# Mutating a minibinder against a DUF6265 protein

The target is a DUF6265 domain-containing protein from unclassified Sphingobacteriales, possibly a single domain of it. Its site spans strands and loops that mix aromatic, aliphatic and polar side chains, many of them acidic.

Target: MKSSLLCMLLLTCAITELPAQHILTLMEGQRSPEAQPQDFAWLEGSWSAEIWDGTADEVWLPLAAEMMMGTFRFYTEGTIRFLELFTIRQEGNSVLLQVKHFNPDLTGWEDSNSSENFPLVYMEPHRAYFDGITYILRDPQTLDVYVLLNNEENDTPEEAVFHFSRR

Starting 89-residue binder: ERRFSMRLVTISLDELARLSPEERARLAGVTPEEIARLTPEQKAELADKLADFGSGEFVIPASRDGDRITLLIAEAKVRSYLKKLAEAQ

Here is the predicted structure of the unmutated complex.
């Protein structure tokens, strides 16, 4: 009789694990930690991943002029689906990741004067947690990028991961 | 405030084919209140931009697993479009 209750308890514990553990959000009243664009120079490289039955390519230029800059493309079945341009720039005593999305003809998704903005939440060597996007350099050839996406089905944000390999 | 540039939608092909224009709009994150504010002409334009299987300006087909398809909705484009419509009124 008591064994059944113990089994139910263990099953309950197993079901409750796996919140979005790789993605952090900036809480109300929380400030971004001190950081400079130089702290993200390890992102430099040409990266490729397979995701969503397609290919994502991401390139980060070498640090220059106190800015990290990169670009991204996603394509399936020989067709470019969208592009991104992004920067990591100094903002006060910290940094801001900004992203704009484009169609292949460079028609922008965001308004001309707008971007998607991701302030820094936390970092440690080779791990950068922006508010909704996380970069982890697992080893010199492997960059995991976690992105928070909206999910219609359960009204709970979903975590997508790009398992990038250096080219 | 919303922080997402995209929305993931996984749906069966049969269900997708049966959605009304308003149901497609809700699937793309347009609220019932936002839909109610649109004129018939604006609803028709939105429906065209949400057309099936990557033929619509706001829809990116991502993957297929049997009879289910995963779509990436360009939610930033939807939001920008709705903002422009509201400013025109």
């Amino acid at each position: 009789m008591k064994s059944s209750l113990l089994c139910m308890l263990l099953l309950t514990c197993a079901i409750t694990e796996l919140p979005a553990q790789h993605i952090l959000t900036l809480m109300e009243g929380q400030r971004s930690p001190e950081a400079q664009p130089q702290d993200f120079a390890w992102l430099e490289g040409s990266w490729s991943a397979e995701i969503w039955d397609g290919t994502a390519d991401e390139v980060w230029l070498p640090l220059a002029a106190e800015m990290m800059m990169g670009t991204f493309r996603f394509y399936t079945e020989g067709t470019i689906r969208f592009l991104e341009l992004f920067t990591i720039r100094q903002e006060g005593n910290s940094v801001l990741l900004q992203v704009k999305h484009f169609n292949p003809d460079l028609t922008g998704w965001e308004d001309s004067n707008s971007s998607e903005n991701f302030p820094l939440v936390y970092m440690e060597p080779h791990r950068a947690y922006f508010d909704g996007i996380t970069y982890i350099l697992r080893d010199p050839q492997t960059l995991d990028v976690y992105v928070l996406l909206n999910n219609e089905e359960n009204d709970t944000p979903e975590e997508a991961v790009f398992h990038f390999s250096r080219r | 405030e919303r922080r997402f540039s995209m929305r993931l939608v996984t749906i069966s092909l049969d269900e997708l084919a049966r959605l009304s224009p308003e149901e497609r709009a809700r699937l793309a994150g347009v609220t019932p209140e936002e839909i109610a504010r649109l004129t018939p002409e604006q609803k028709a334009e939105l429906a065209d931009k949400l057309a099936d299987f990557g033929s619509g300006e706001f829809v990116i087909p991502a993957s297929r697993d049997g009879d289910r398809i995963t779509l990436l909705i360009a939610e930033a484009k939807v939001r920008s479009y709705l903002k422009k419509l509201a400013e025109a009124q």

All structures and binding changes here are computed, not measured. Each round mutates the reference, meaning the best binder so far. Residues are the binder's unless marked as the target's.

## Round 1: arginine 3 to glutamate, methionine 6 to isoleucine, lysine 83 to methionine

Does this variant bind more poorly than the start?

Prediction: No, comparably. Ile6 still rests on target Phe82 and Trp109, and losing Lys83's salt bridge to target Asp111 seems tolerable.

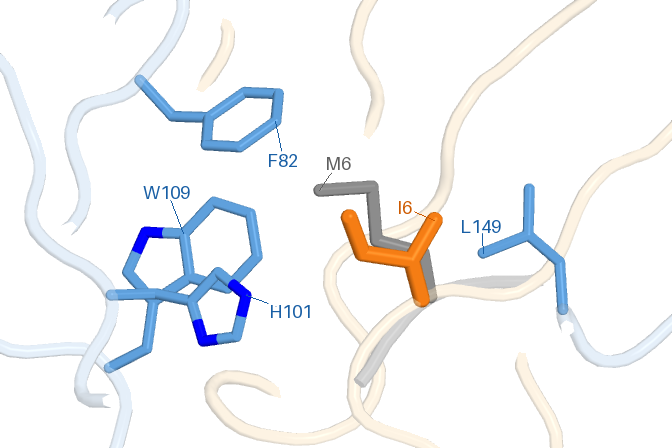
Methionine 6 (gray) to isoleucine (orange), with target Phe82 and Trp109 (blue). Throughout, dashed lines are the polar contacts of just the one model drawn; only those that persist from model to model count as bonds in the text.

## Round 2: proline 61 to arginine, alanine 74 to glycine, alanine 76 to proline

Are these worth making?

Prediction: Probably not; binding falls sharply. Arg61 gains a salt bridge to target Asp53, but Gly74 nearly loses target Trp109. Glycine in a strand and proline in a helix may also unsettle the fold.

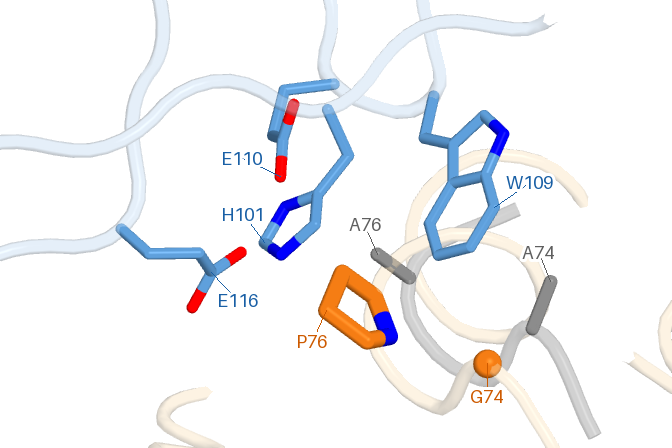
Alanine 76 to proline and alanine 74 to glycine, near target Trp109.

## Round 3: serine 80 to asparagine

How does this compare with the reference?

Prediction: It binds better and becomes the reference. This helix position trades a hydrogen bond to target Asp111 for one to target Trp109's backbone, perhaps thanks to the amide's longer reach.

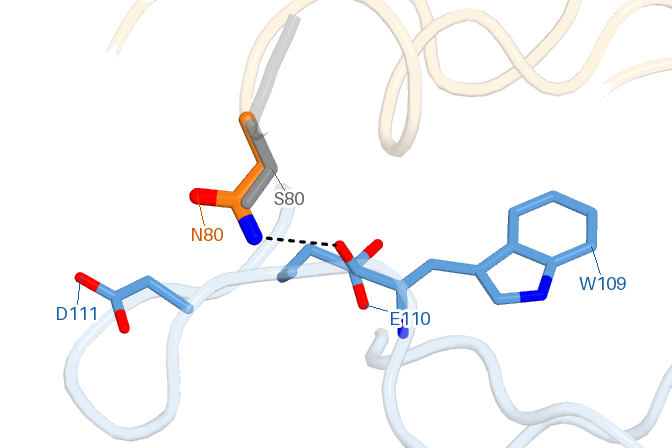
Serine 80 to asparagine, with target Trp109 and Asp111.

## Round 4: arginine 3 to methionine, phenylalanine 4 to valine, methionine 6 to tyrosine

What do these do to affinity?

Prediction: They lower it. Tyr6 touches more of the target, but the smaller Val4 gives up target Leu148 and Asn150. Either lost loop packing or tyrosine's bulk could be responsible.

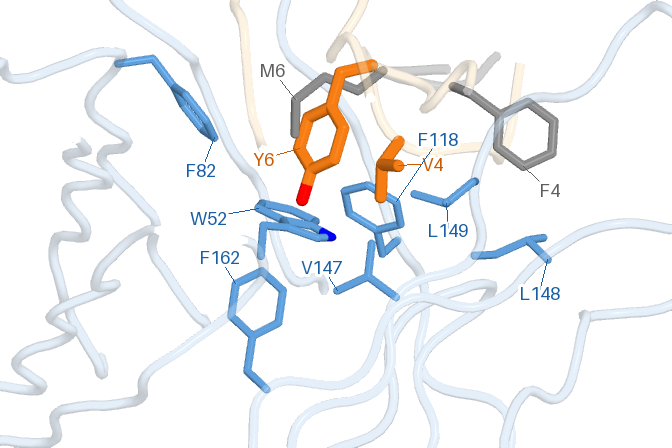
Methionine 6 to tyrosine and phenylalanine 4 to valine, near target Phe82 and Leu149.

## Round 5: arginine 7 to histidine, isoleucine 60 to tryptophan, lysine 77 to phenylalanine

Suppose these go in: what happens?

Prediction: Binding weakens greatly. Trp60 keeps isoleucine's partners, but His7 replaces a salt bridge to target Glu152 with a hydrogen bond, and Phe77 cannot hydrogen-bond to target Asn103.

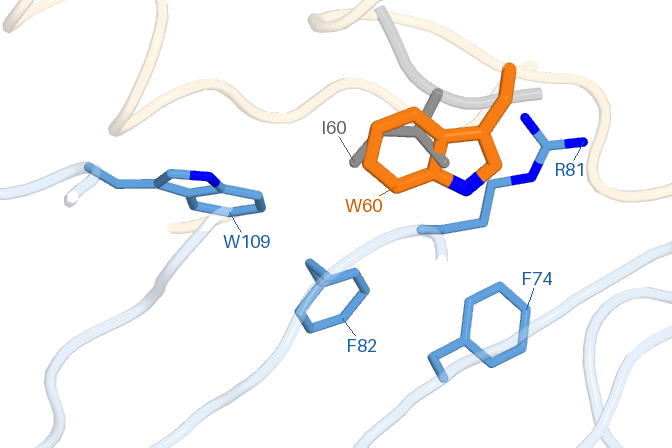
Isoleucine 60 to tryptophan, with target Arg81, Phe82 and Trp109.

## Round 6: serine 5 to threonine, methionine 6 to phenylalanine, lysine 77 to glutamate

What are these likely to do to binding?

Prediction: Likely diminish it. Thr5 leaves target Glu116 and Phe6 leaves target Trp109. Glu77 preserves lysine's contacts, though its charge may suit this acidic site poorly.

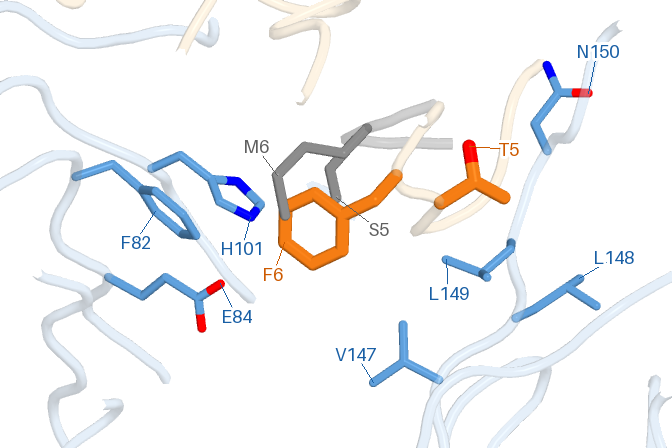
Methionine 6 to phenylalanine and serine 5 to threonine, near target Phe82 and Leu148.

## Round 7: leucine 27 to lysine, glutamate 75 to leucine, lysine 77 to glutamine

Is this variant a poorer binder than the reference?

Prediction: No, it binds more strongly, and all three mutations carry forward. Lys27 forms a salt bridge with target Glu152, Gln77 keeps lysine's contacts, and Leu75 drops a hydrogen bond to target Asn150. Their separate contributions are unknown.

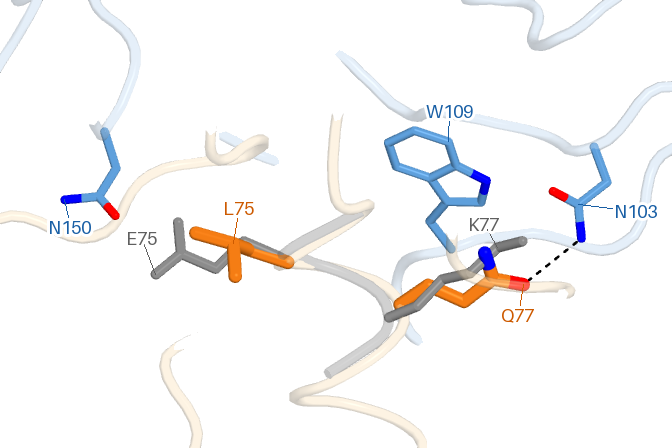
Lysine 77 to glutamine and glutamate 75 to leucine, near target Asn103, Trp109 and Asn150.

## Round 8: isoleucine 60 to arginine

Is this one worthwhile?

Prediction: Not for binding; little changes. Arg60 hydrogen-bonds to target Asn103 and target Arg81's backbone. Losing target Phe82, along with Gln77's bond to target Asn103, may cancel that gain.

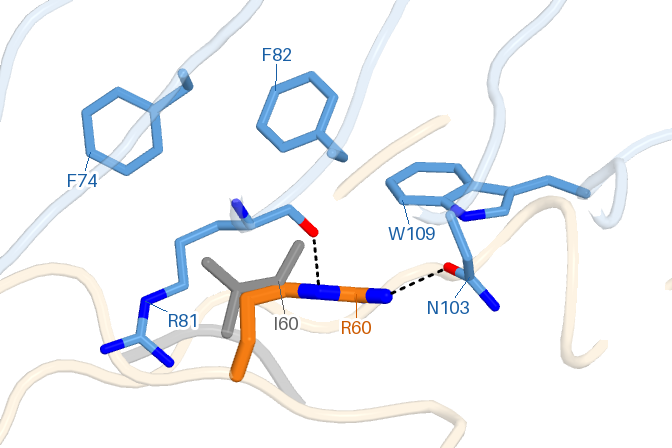
Isoleucine 60 to arginine, with target Arg81 and Asn103.

## Round 9: leucine 8 to arginine, arginine 64 to glutamate, asparagine 80 to alanine

How does the binder compare afterwards?

Prediction: It binds far worse. Its placement is too uncertain to read contacts. Plausibly, arginine disrupts Leu8's nonpolar fit against target Leu149, while alanine lacks Asn80's hydrogen-bonding amide.

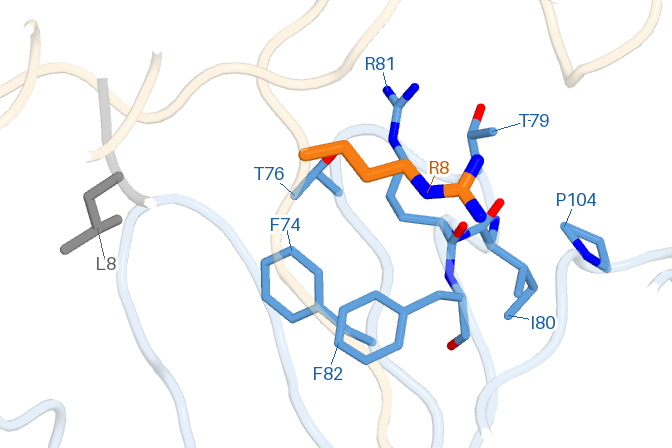
Leucine 8 to arginine, overlaid on the earlier pose, with target Arg81 and Phe82.

## Round 10: glutamate 1 to methionine

What does this do to affinity?

Prediction: Nothing meaningful. Neither side chain at the binder's tip makes lasting contact with the target.

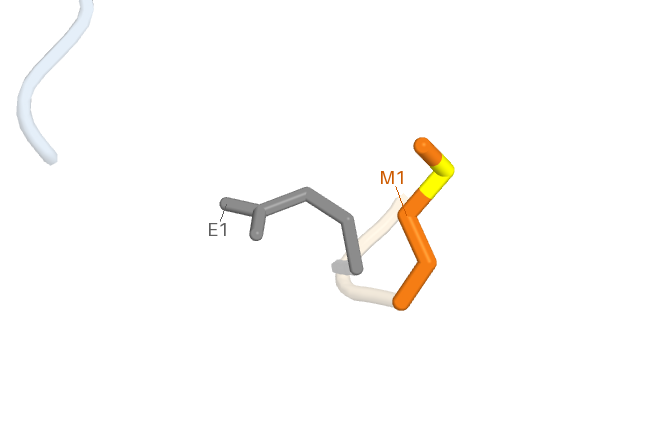
Glutamate 1 to methionine, with no target residue nearby.

## Round 11: leucine 8 to methionine, isoleucine 60 to valine, alanine 74 to tyrosine

If these are introduced, what follows?

Prediction: Much weaker binding. Met8 loses a backbone hydrogen bond to target Glu152. Tyr74 lies against target Phe82 and Trp109 while Met6 loses both, suggesting that the ring displaces it.

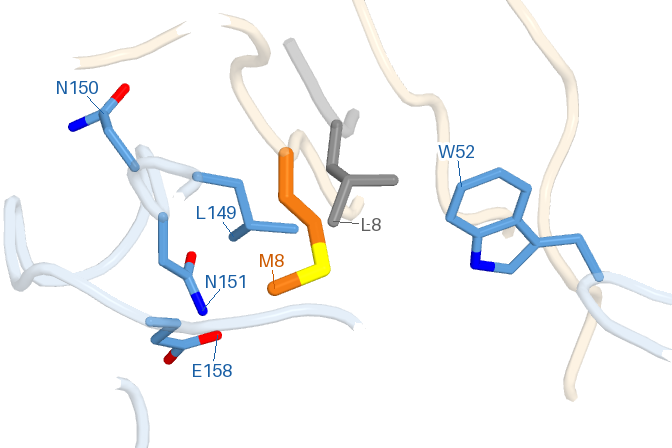
Leucine 8 to methionine, with target Leu149 and Asn150.

## Round 12: arginine 2 to asparagine, arginine 7 to asparagine, asparagine 80 to leucine

What is the likely effect?

Prediction: Diminished binding. Salt bridges from Arg2 to target Asp131 and Lys27 to target Glu152 disappear, and Leu80 offers only packing where asparagine made a hydrogen bond.

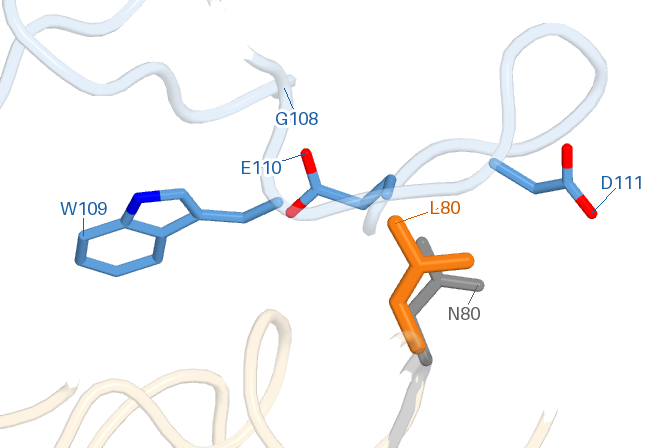
Asparagine 80 to leucine, with target Trp109, Glu110 and Asp111.

## Round 13: glutamate 57 to proline

A colleague expects poorer binding. Do you?

Prediction: Binding is comparable. Either residue in this loop merely grazes target Asn103.

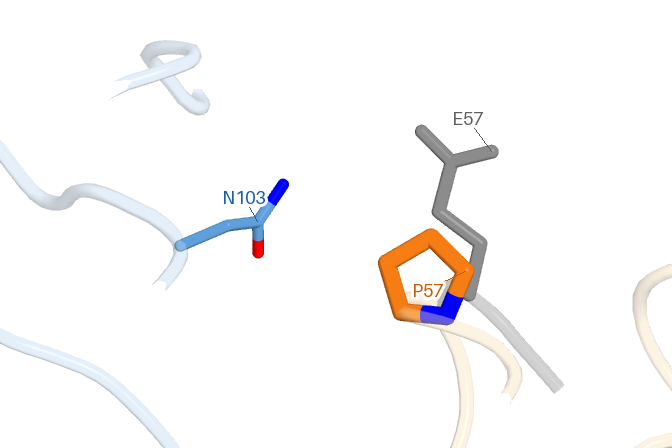
Glutamate 57 to proline, near target Asn103.

## Round 14: aspartate 48 to glutamate

Is it worth a try?

Prediction: No binding change is expected. Neither acid engages the target from this helix.

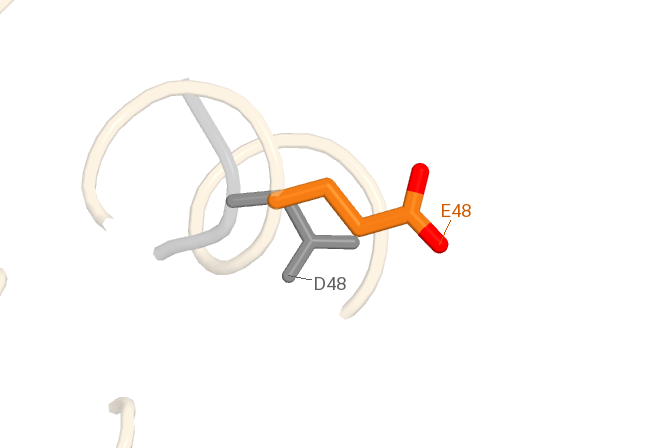
Aspartate 48 to glutamate, with no target residue nearby.

## Round 15: threonine 39 to serine, aspartate 48 to glutamate, serine 55 to aspartate

How does this trio compare with the reference?

Prediction: It binds better, and all three are kept. Asp55 forms a new salt bridge from its loop to target Arg81. That is a plausible cause, since positions 39 and 48 make no lasting contact, but it is never tested alone.

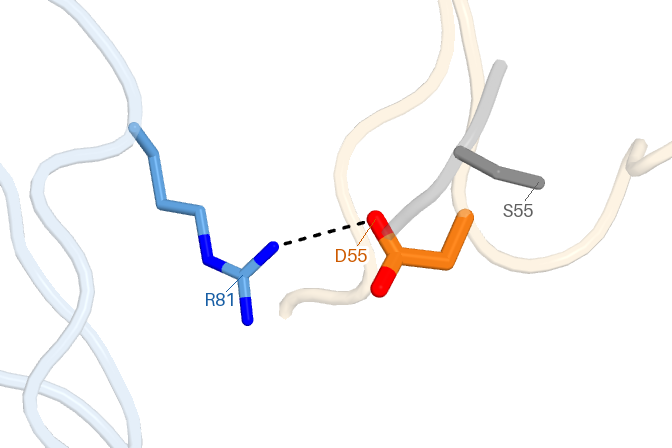
Serine 55 to aspartate near target Arg81, with the old binder overlaid on the new pose.

## Round 16: methionine 6 to phenylalanine, leucine 8 to lysine, glutamine 77 to phenylalanine

How does affinity respond?

Prediction: It drops. Lys8 pairs with target Glu158 but abandons target Trp52 and Leu149, and Phe77 loses a hydrogen bond to target Trp109. The binder shifts, and Asp55's salt bridge breaks.

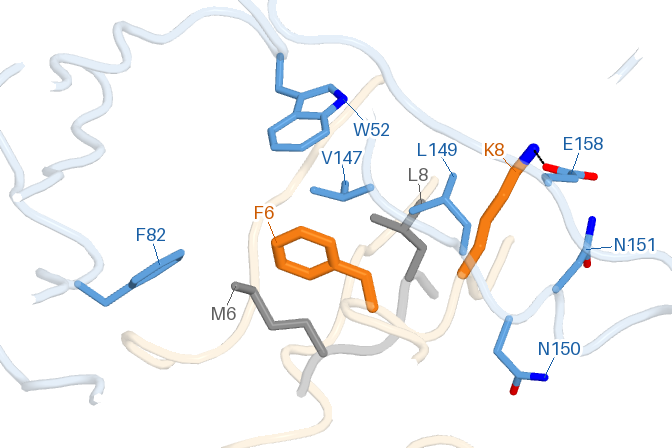
Methionine 6 to phenylalanine and leucine 8 to lysine, near target Trp52 and Glu158.

## Round 17: arginine 7 to methionine, leucine 8 to methionine, asparagine 80 to leucine

Suppose we make these: what happens?

Prediction: Binding weakens greatly. The binder shifts, and positions 7 and 8 lose their hydrogen bonds to target Asn150 and Glu152, suggesting that the strand comes unpaired. Leu80 also forfeits asparagine's hydrogen bond.

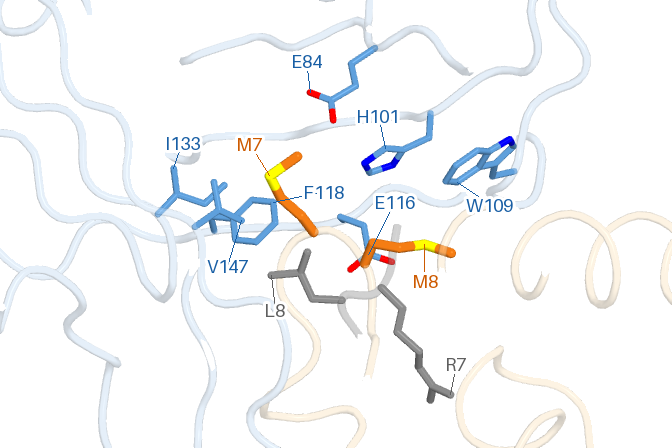
Leucine 8 and arginine 7 to methionine near target Glu84 and His101, with the old binder overlaid on the new pose.

## Round 18: arginine 3 to leucine, glutamine 77 to tyrosine, lysine 84 to phenylalanine

What might these do to binding?

Prediction: Likely diminish it. Tyr77 touches target Trp109 without glutamine's hydrogen bond, and the salt bridges from Lys84 to target Asp111 and Asp55 to target Arg81 vanish.

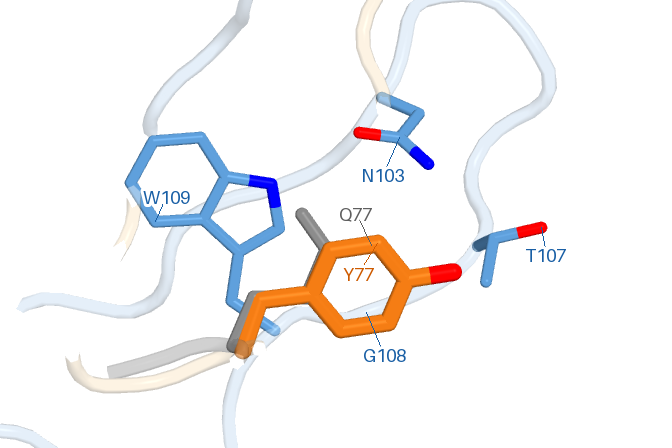
Glutamine 77 to tyrosine, with target Asn103 and Trp109.

## What this target wants

The best design combines rounds 3, 7 and 15, and is predicted to bind far better than the start, with a confidently modelled interface.

Final binder: ERRFSMRLVTISLDELARLSPEERARKAGVTPEEIARLSPEQKAELAEKLADFGDGEFVIPASRDGDRITLLIALAQVRNYLKKLAEAQ

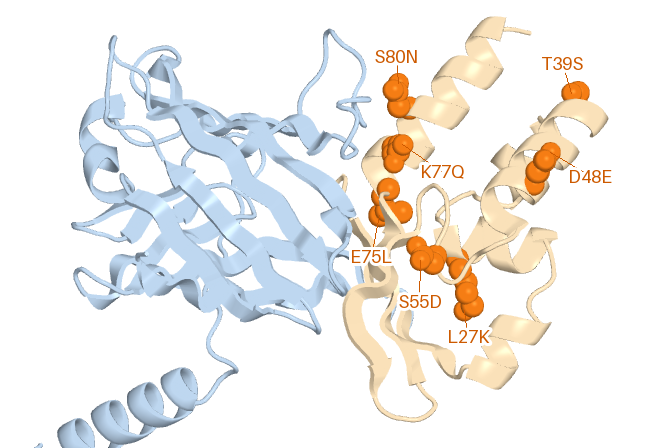
The final complex, with the target pale blue, the binder pale orange and mutated side chains as orange spheres.

The predictions favor a binder strand whose backbone pairs with target Asn150 and Glu152. It carries a nonaromatic hydrophobic residue at position 6, against target Phe82 and Trp109, and leucine at 8, against target Trp52 and Leu149. Phe4, Ile60 and a small Ala74 extend the packing, though arginine is tolerated at 60.

Around this core, they favor amides at 77 and 80 that hydrogen-bond to target Trp109. They also favor complementary charges: Arg2, Lys27 and Lys84 facing target Asp131, Glu152 and Asp111 respectively, and Asp55 facing target Arg81.

They disfavor aromatics at 6, 74 or 77, and replacing Arg7, Leu8 or Asn80. Each of those mutations comes bundled with others, so these cautions remain inferences.